# Fitting an antibody to a DUF3892 protein, swap by swap

Our starting design is an antibody Fv, modelled against a DUF3892 domain-containing protein from Algoriphagus.

Starting design: VH: EVQLVESGGGLVQPGGSLRLSCAASGFYLNIYDINWVRQAPGKGLEWVGQIRSFMGGGTTHYAESVKGRFTISRDDSKNSLYLQMNSLKTEDTAVYYCARDFQKPTKDGYWGQGTTVTVSS VL: DIVMTQTPLSLSVTPGQPASISCKSSQSLEDSNGKDNLNWVLQKPGQSPQRLIYEASKRASGVPDRFSGSGSGTDFTLKISRVEAEDVGVYYCMQDLSGPTFGQGTKLEIK

Target: MERFRIFFVKKTTKGPSEGDITHVGGINELGEKWSISIDEAIEGINAGIWEFYLLENFEEIPVNICTLNASETFLTAKGQGYLHNLLEDLPECDLAFQL

Structure prediction before any mutation:
Amino acid sequence: MERFRIFFVKKTTKGPSEGDITHVGGINELGEKWSISIDEAIEGINAGIWEFYLLENFEEIPVNICTLNASETFLTAKGQGYLHNLLEDLPECDLAFQL
Amino acid sequence: EVQLVESGGGLVQPGGSLRLSCAASGFYLNIYDINWVRQAPGKGLEWVGQIRSFMGGGTTHYAESVKGRFTISRDDSKNSLYLQMNSLKTEDTAVYYCARDFQKPTKDGYWGQGTTVTVSS
Amino acid sequence: DIVMTQTPLSLSVTPGQPASISCKSSQSLEDSNGKDNLNWVLQKPGQSPQRLIYEASKRASGVPDRFSGSGSGTDFTLKISRVEAEDVGVYYCMQDLSGPTFGQGTKLEIK
């Protein structure tokens, strides 16, 4: 199982879904940026090949799959003492999200 | 349902070229390591090469017997994988399988039904 | 390349009897996590290969418990406690520590 740190996100820029996270991304061991869709990340987690985390105050916060219903599945990072999804606090990556 | 379907096999003369295709359905091809494995008539299995997942850097690796002659590539827009075979030899005669397997810690393998390549004068 | 050597290359077994296949690698298959990267694959007549065993001793999904793998390092064994007619085919050991390599295969037949 490979573990990846998420550094940044991509969000929908228009419509009723504006601000929804569509991609997560990071930097590989060669210093290259990567970006994948939420659906690809979910498939990798469910297949048992990938694990994702982010850092908050130098602490690893795991990224989990959350399913609201059959068609609403997304990624969450819930830190102790936080009421919101910490993925929403990550910056957007200018270059990776333009691809 | 996870499926892999190989195509493009046929009869070719020694020194010729052939391009095999592997179409994936039911999964995102680019997030997995995908391998080519071949089986000569009446013989055992032989690993040919692999392409690493996008997250694994997309690098290609080959068995010594095919290095410099075979090239693996991927087209994410078609969810498809290709094996370009050049300078073919009679020893390359085999059934060629495309497989989503050999990726740790993946416990289950998914293989296509194979496509037959015959290299003969 | 890591060379995988299987013995025997052919088995003829009476239904209901046990079978055993040996696989030896040219170097240790143990990774840095202490796991043995040895797999067993079955190819039934007219079918694509299917995984039976991974990490030397763990059964893949849906594999009957009459199949068991054992061994470590360079020496590995696949055992079938009670051979059934559906078990006919060619059994391969395969390492995935590095670029995958297969043993020569062991053909299992029913007497």
């Amino acid at each position: 199982m490979e573990r990846f740190r998420i550094f940044f996100v991509k969000k929908t820029t228009k419509g009723p879904s504006e601000g929804d996270i569509t991609h997560v991304g990071g930097i590989n061991e060669l210093g290259e940026k990567w970006s994948i869709s939420i659906d690809e990340a979910i498939e990798g987690i469910n297949a048992g090949i990938w694990e994702f985390y982010l850092l908050e105050n130098f602490e690893e916060i795991p990224v989990n799959i959350c399913t609201l219903n059959a068609s609403e599945t997304f990624l969450t990072a819930k830190g102790q003492g936080y009421l919101h999804n910490l993925l929403e606090d990550l910056p957007e990556c200018d270059l990776a999200f333009q691809l | 349902e996870v499926q892999l379907v190989e195509s493009g096999g046929g009869l070719v003369q020694p020194g010729g070229s052939l391009r095999l295709s592997c179409a994936a359905s039911g999964f995102y091809l680019n997030i997995y390591d995908i391998n080519w494995v071949r089986q000569a008539p009446g013989k055992g299995l032989e690993w040919v090469g692999q392409i690493r997942s996008f997250m694994g850097g997309g690098t290609t690796h080959y068995a010594e017997s095919v290095k410099g002659r075979f090239t693996i590539s991927r087209d994410d827009s078609k969810n498809s994988l290709y094996l370009q075979m050049n300078s073919l030899k009679t020893e390359d005669t085999a059934v060629y399988y495309c497989a989503r397997d050999f990726q740790k810690p993946t416990k289950d393998g998914y293989w296509g039904q194979g496509t037959t390549v015959t290299v003969s004068s | 390349d890591i060379v995988m050597t299987q013995t025997p290359l052919s088995l003829s077994v009476t239904p209901g009897q046990p079978a055993s296949i040996s696989c030896k690698s040219s170097q240790s298959l143990e990774d840095s996590n202490g796991k043995d990267n040895l797999n067993w694959v079955l190819q039934k007549p007219g079918q694509s290969p299917q995984r039976l065993i991974y990490e030397a001793s763990k059964r893949a999904s849906g594999v009957p418990d009459r199949f068991s793998g054992s061994g470590s390092g360079t020496d590995f064994t696949l055992k079938i406690s009670r051979v059934e007619a559906e078990d006919v085919g060619v059994y391969y050991c395969m390492q995935d520590l590095s670029g995958p390599t297969f043993g020569q295969g062991t053909k299992l037949e029913i007497k």

The heavy-chain loops, rather than the light-chain ones, meet the target. In CDR-H1, heavy-chain Y28, I31 and Y32 lie along a target helix bearing D39, E40, E43 and A47, and reach nearby I49 and W50. In CDR-H2, heavy-chain F54 and M55 cover the target's strand residues F4, W34, I36 and W50. In CDR-H3, heavy-chain Q103 touches target I49 and P105 touches target M1.

Numbering is sequential along each chain, with no antibody scheme applied. However plausible they look, all structures and binding effects here are computed, not measured. Each candidate is made from, and compared with, the best design so far, which we call the reference.

## 1. Heavy-chain I31→V

Quick question: does I31→V improve predicted binding?

Result: Yes, predicted binding goes up, and this candidate becomes the reference. Valine, one carbon smaller, keeps this CDR-H1 position against target E40, E43 and W50. Meanwhile, heavy-chain N30 gains a hydrogen bond to target E40, and heavy-chain M55 reaches target I36. The smaller side chain may let both loops settle closer.

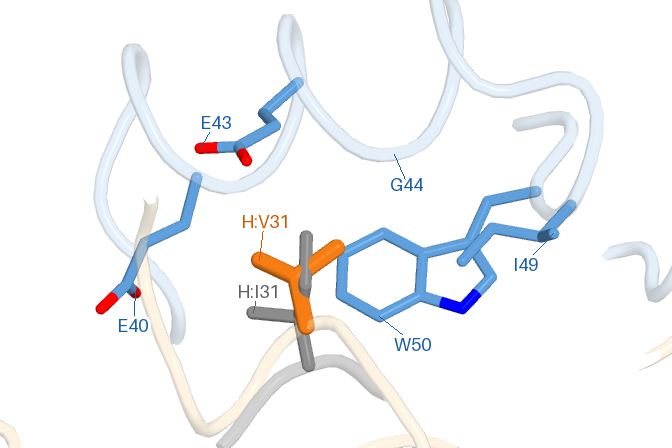
Heavy-chain I31→V, with the old side chain gray, the new one orange, and target residues including E40, E43 and W50 blue. Throughout, dashed lines are the polar contacts of just the one model drawn; some don't hold up in repeat predictions, and the text doesn't count them.

## 2. Heavy-chain F27→L, Y28→W and Y32→F

Do F27→L, Y28→W and Y32→F render the modelled binder less effective?

Result: Yes, it is predicted to be far less effective. With these CDR-H1 swaps, the antibody cannot be placed reliably. Phenylalanine lacks the hydroxyl with which heavy-chain Y32 presumably bonds to target E43, but any of the swaps could be responsible.

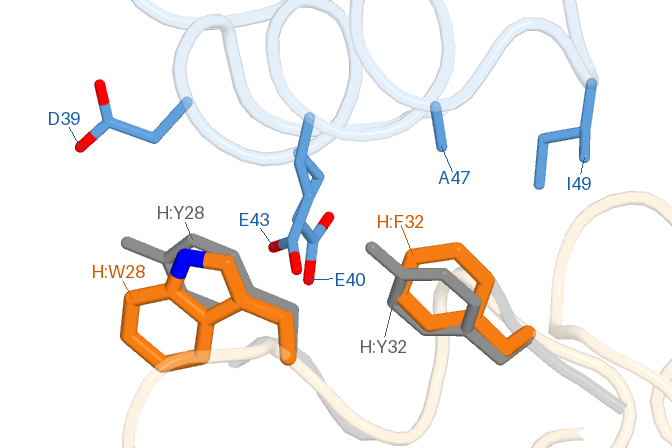
Heavy-chain Y32→F and Y28→W beside target D39, E40, E43, A47 and I49.

## 3. Heavy-chain M55→W

Does M55→W cost us anything in predicted binding?

Result: Yes, much predicted binding is lost. The CDR-H2 methionine nestles among target F4, W34, I36 and W50, whereas tryptophan yields no trustworthy arrangement. Its rigid double ring is probably too bulky for this hydrophobic patch.

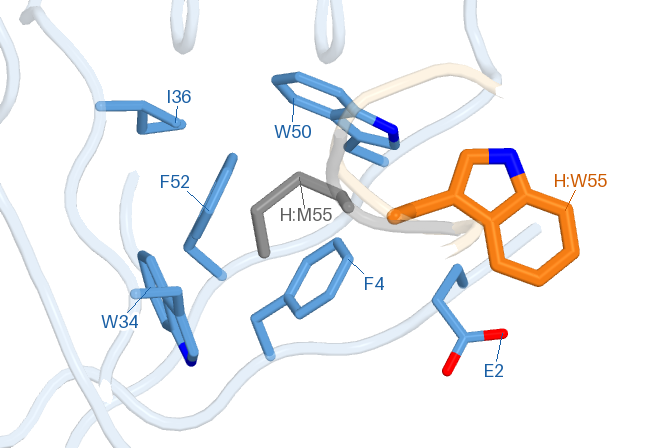
Heavy-chain M55→W with target F4, W34, I36, W50 and F52.

## 4. Heavy-chain M55→L

True or false: M55→L makes a weaker predicted binder.

Result: False, it is predicted to be stronger, and L55 joins V31 in the reference. Leucine keeps methionine's contacts with target F4, W34, I36 and W50 and adds F52. Its forked, nonpolar tip seems to fill this largely aromatic patch more snugly.

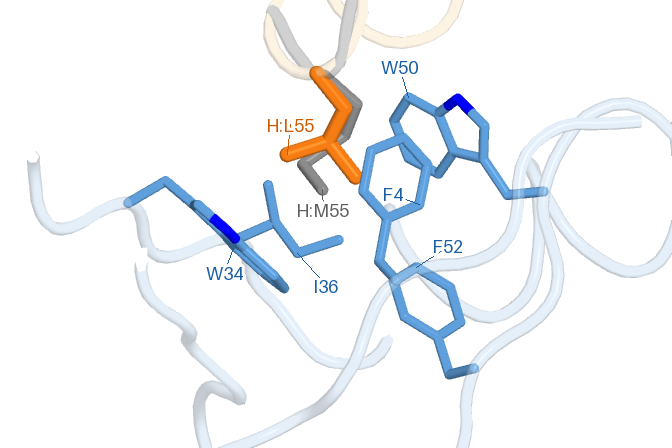
Heavy-chain M55→L among target F4, W34, I36, W50 and F52.

## 5. Heavy-chain F54→K

Does F54→K make the modelled antibody bind better?

Result: No, predicted binding stays about the same, and the reference keeps F54. This CDR-H2 ring rests on target W34 and I36. Lysine gives up W34, still touches I36, and hydrogen-bonds to the backbone of target S35. The polar gain may offset the lost packing.

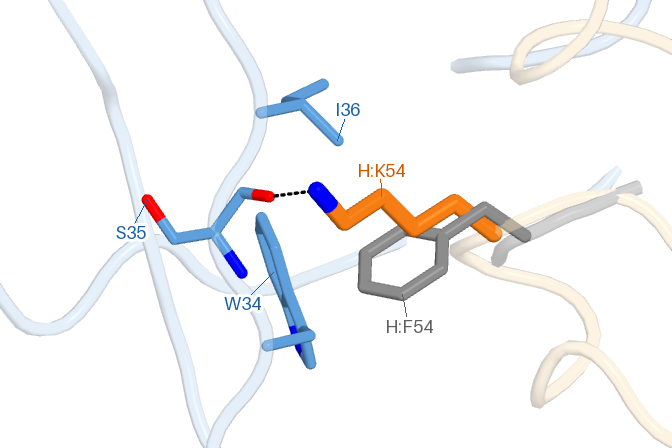
Heavy-chain F54→K beside target W34, S35 and I36.

## 6. Heavy-chain V31→W

Is V31→W expected to render the binder less effective?

Result: Yes, far less effective in the prediction. Tryptophan keeps valine's target partners, E40, E43 and W50, and adds I49, but the antibody shifts. Heavy-chain Y28 loses its packing against target D39 and E40 and its backbone hydrogen bond to E43, while heavy-chain D33 approaches the like-charged target E2. New contacts from heavy-chain F54 and T59 to target W50 and L30, respectively, do not compensate. The large ring probably levers CDR-H1 out of place.

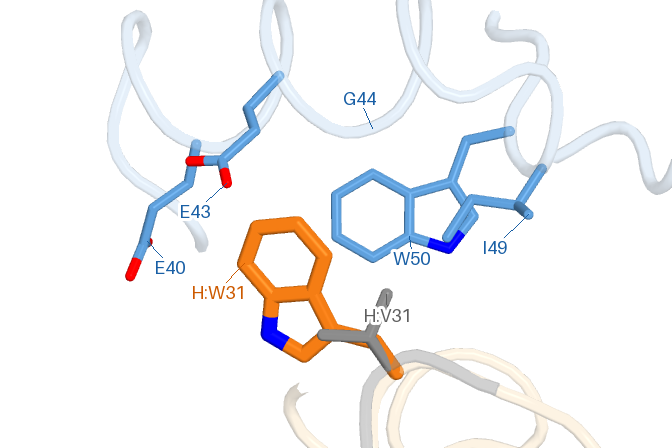
Heavy-chain V31→W near target E40, E43, I49 and W50, with the old binder laid onto the new pose.

## 7. Heavy-chain L55→I

Does L55→I carry a cost in computed binding?

Result: Yes, computed binding falls sharply. Like leucine, isoleucine touches target F4, W34, I36, W50 and F52. Elsewhere, heavy-chain R52 loses a salt bridge to target E2, and heavy-chain F54 leaves target I36. Branching next to the backbone may distort the fit of CDR-H2, though the contacts hardly explain so large a drop.

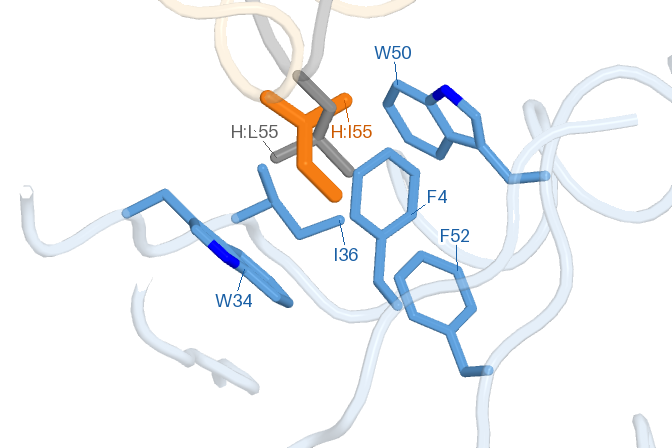
Heavy-chain L55→I among target F4, W34, I36, W50 and F52.

## 8. Heavy-chain F27→N

True or false: F27→N weakens predicted binding.

Result: True, it is predicted to be much weaker. Both side chains only graze target E43, so the contacts offer no explanation. Perhaps the ring supports the shape of CDR-H1 in a way that small, polar asparagine cannot.

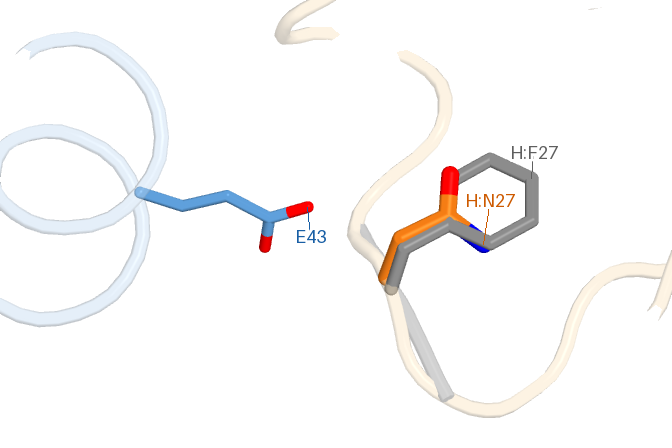
Heavy-chain F27→N near target E43.

## 9. Heavy-chain P105→L

Quick question: does P105→L raise predicted binding?

Result: No, the candidate is predicted to bind worse. In the reference, this CDR-H3 proline lies against target loop residues G48 and I49; leucine touches target M1 instead. Proline's constrained ring may help hold the two loops together.

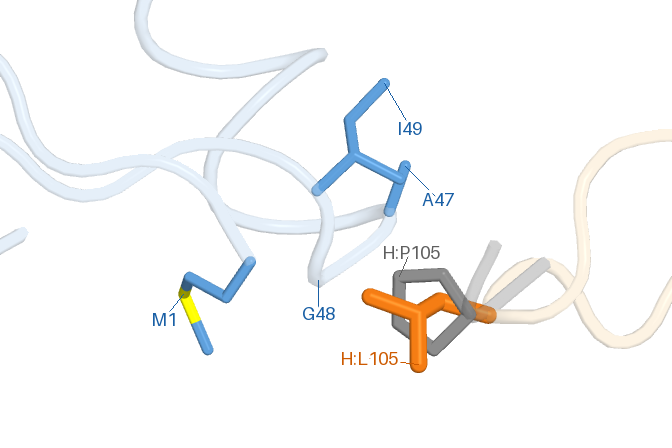
Heavy-chain P105→L with target M1, A47, G48 and I49.

## 10. Heavy-chain V31→I, F54→Q and L55→M

Do V31→I, F54→Q and L55→M leave the modelled binder less effective?

Result: Yes, it is predicted to be much less effective. Isoleucine keeps valine's partners, methionine loses target F52, and glutamine trades packing on target W34 and I36 for a hydrogen bond to the S35 backbone. Heavy-chain P105 also picks up target M1. Undoing both earlier gains probably contributes, but glutamine's share cannot be separated.

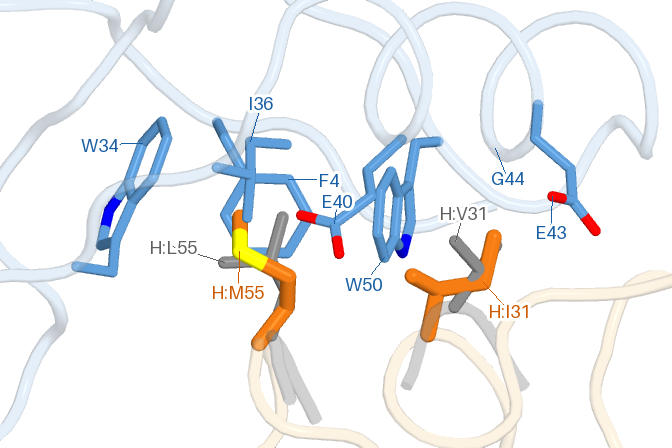
Heavy-chain L55→M and V31→I with target F4, W34, I36, E40, E43 and W50.

## 11. Heavy-chain Y32→K

Does Y32→K cost us any predicted binding?

Result: Yes, the predicted loss is large. Tyrosine hydrogen-bonds to target E43 and lies against E43, A47 and I49; with lysine, no dependable complex emerges. A positive charge might seem suited to a glutamate, but it apparently cannot replace the ring and hydroxyl.

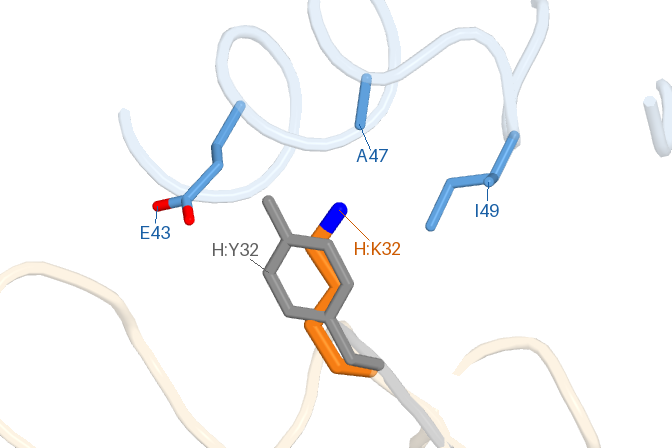
Heavy-chain Y32→K near target E43, A47 and I49, with the variant laid onto the earlier pose.

## 12. Heavy-chain Y28→F, V31→I and Y32→L

True or false: Y28→F, V31→I and Y32→L together weaken computed binding.

Result: True, computed binding becomes far weaker. All three original residues meet target E43, and with their replacements the antibody's position is uncertain. Leucine cannot make tyrosine's side-chain hydrogen bond, and isoleucine reverses an earlier gain. Both are suspects, but this candidate isolates neither.

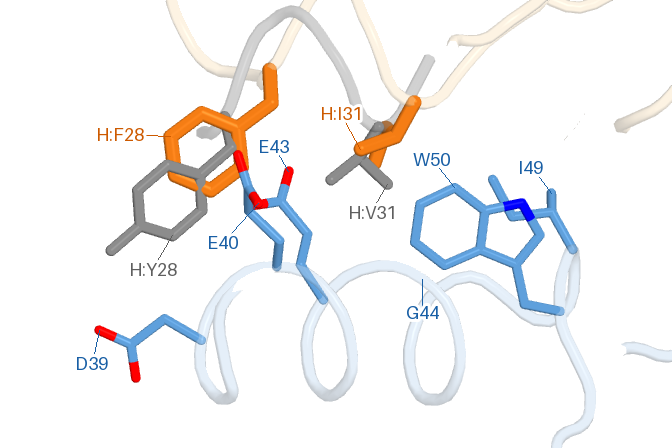
Heavy-chain V31→I and Y28→F beside target D39, E40, E43 and W50.

## 13. Heavy-chain Y32→I

Is Y32→I predicted to make the antibody bind better?

Result: No, it is predicted to bind far worse. Tyrosine's contacts with target E43, A47 and I49 give way to an unresolved placement. Since lysine also fares badly, neither charge nor hydrophobicity alone seems sufficient here.

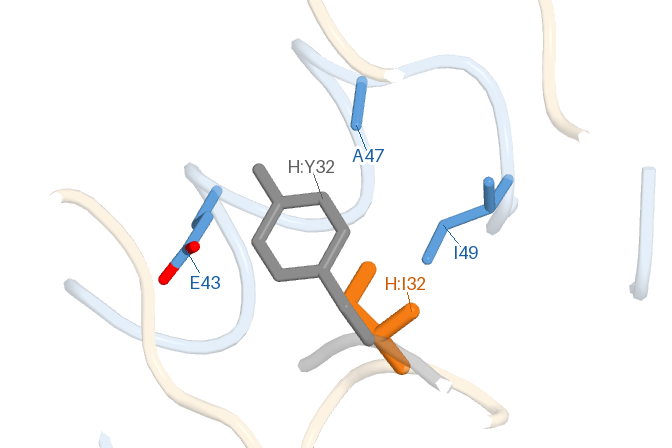
Heavy-chain Y32→I with target E43, A47 and I49.

## 14. Heavy-chain Y28→L, S53→N and P105→N

Do Y28→L, S53→N and P105→N render the modelled binder less effective?

Result: Yes, far less effective by prediction. The swaps remove a ring from target D39, E40 and E43, enlarge a CDR-H2 serine that just brushes target W50, and replace the proline beside target G48 and I49. With every heavy-chain CDR altered and no reliable structure, we cannot assign blame.

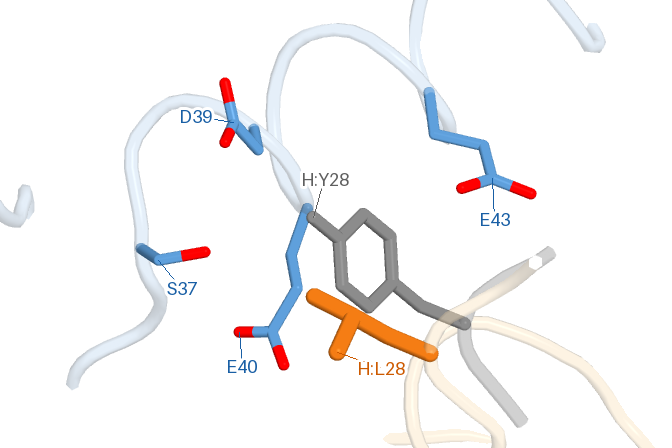
Heavy-chain Y28→L near target D39, E40 and E43, with the variant laid onto the earlier pose.

## 15. Heavy-chain L55→N

Does L55→N cost us anything in modelled binding?

Result: Yes, modelled binding drops steeply. Asparagine keeps target F4 and hydrogen-bonds to E2, but abandons W34, I36, W50 and F52. Heavy-chain F54 gains target F4 and W50, while heavy-chain Y32 loses target A47 and heavy-chain R52 loses its salt bridge to target E2. A polar amide appears ill suited to covering the hydrophobic patch.

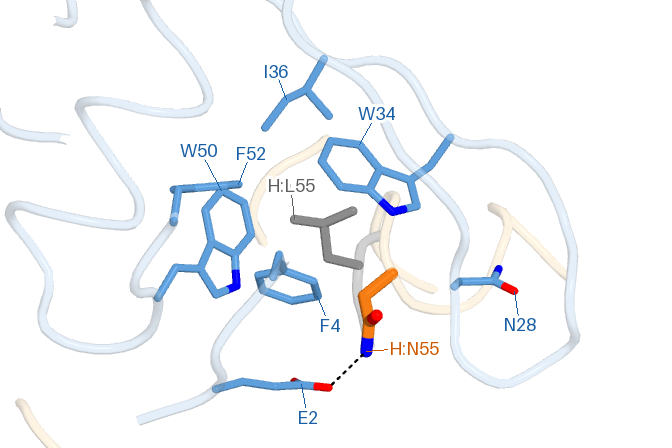
Heavy-chain L55→N with target E2, F4, W34, I36, W50 and F52.

## 16. Heavy-chain Y28→F, N30→T and F54→K

True or false: Y28→F, N30→T and F54→K make a weaker predicted binder.

Result: False, it is predicted to be stronger, and all three swaps enter the reference. Phenylalanine preserves the packing on target D39, E40 and E43 and the backbone hydrogen bond to E43. Threonine, also in CDR-H1, keeps asparagine's hydrogen bond to target E40.

Lysine again trades target W34 for the S35 backbone while retaining I36, and now also forms a salt bridge with E40. The bridge between heavy-chain R52 and target E2 disappears. Because F54→K alone changes little, its companions may help it reach the acidic helix, though no single swap can take the credit.

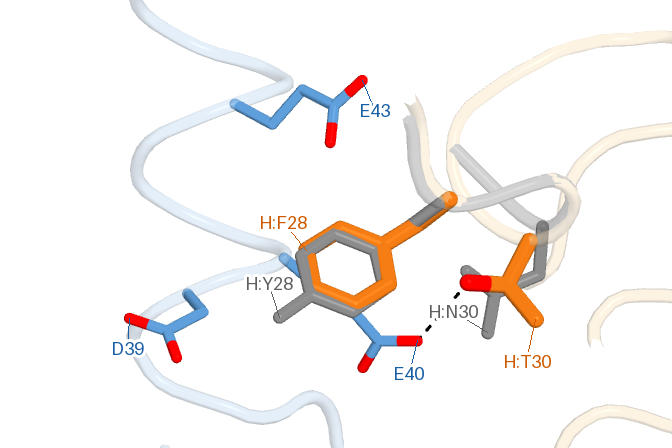
Heavy-chain Y28→F and N30→T beside target D39, E40 and E43.

## 17. Heavy-chain K104→R

Quick question: does K104→R improve computed binding?

Result: No, computed binding barely shifts, and the reference keeps K104. This CDR-H3 lysine has no consistent target partner, and arginine only skims target I49. Exchanging one positive side chain for another at the margin plausibly matters little.

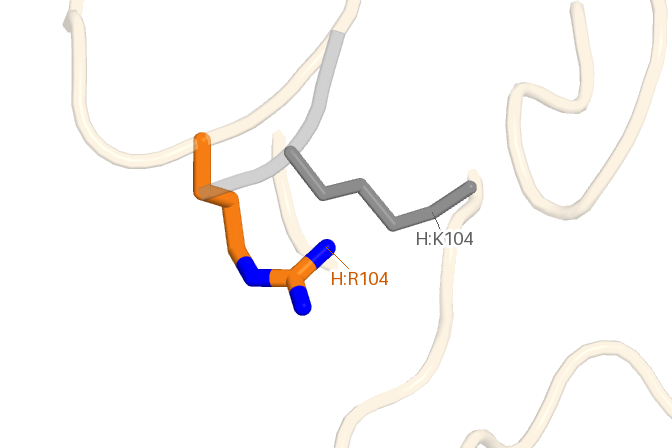
Heavy-chain K104→R, with no target residue close enough to be drawn.

## 18. Heavy-chain F27→R, L55→K and T106→P

Are F27→R, L55→K and T106→P expected to make the binder less effective?

Result: Yes, it is predicted to be far less effective. No convincing complex emerges. Lysine would bring a charge into leucine's hydrophobic site around target F4 and W50, a likely penalty. Heavy-chain F27 scarcely meets the target, and T106 in CDR-H3 has no lasting contact, but replacing either could reshape a loop. We cannot separate these effects.

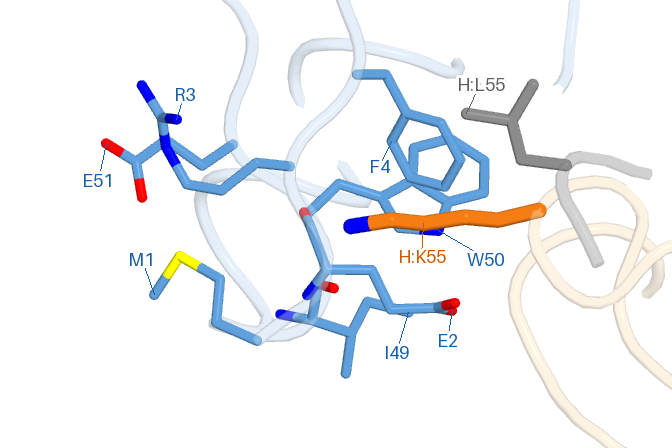
Heavy-chain L55→K near target E2, F4, I49 and W50, with the variant laid onto the earlier pose.

## What this target wants

The best design is candidate 16, carrying heavy-chain Y28→F, N30→T, I31→V, F54→K and M55→L with the light-chain sequence unchanged. It is predicted to bind far better than the start, and its interface is modelled with confidence.

Final design: VH: EVQLVESGGGLVQPGGSLRLSCAASGFFLTVYDINWVRQAPGKGLEWVGQIRSKLGGGTTHYAESVKGRFTISRDDSKNSLYLQMNSLKTEDTAVYYCARDFQKPTKDGYWGQGTTVTVSS VL: DIVMTQTPLSLSVTPGQPASISCKSSQSLEDSNGKDNLNWVLQKPGQSPQRLIYEASKRASGVPDRFSGSGSGTDFTLKISRVEAEDVGVYYCMQDLSGPTFGQGTKLEIK

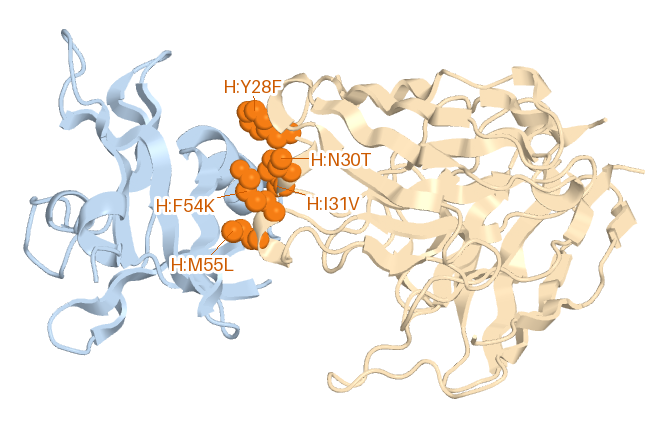
The whole final complex, with the target pale blue, the binder pale orange, and side chains that differ from the start as orange spheres.

Along the target's acidic helix, the predictions favor close packing combined with hydrogen bonds. That means a phenyl-sized ring at heavy-chain 28, a hydrogen-bond donor at 30 facing target E40, compact valine at heavy-chain 31, and tyrosine at 32 spanning target E43, A47 and I49.

On the target's hydrophobic strands, they favor leucine at heavy-chain 55, where shape appears to count as much as hydrophobicity. Heavy-chain 54 is more forgiving, accepting phenylalanine or a lysine that, in the best design, links target S35 and E40. Heavy-chain F27 and P105 are worth keeping, possibly for loop shape.

The predictions argue against extra bulk at heavy-chain 31 or 55, against polar or beta-branched residues at 55, and against exchanging the tyrosine at 32 for charge or hydrophobicity alone.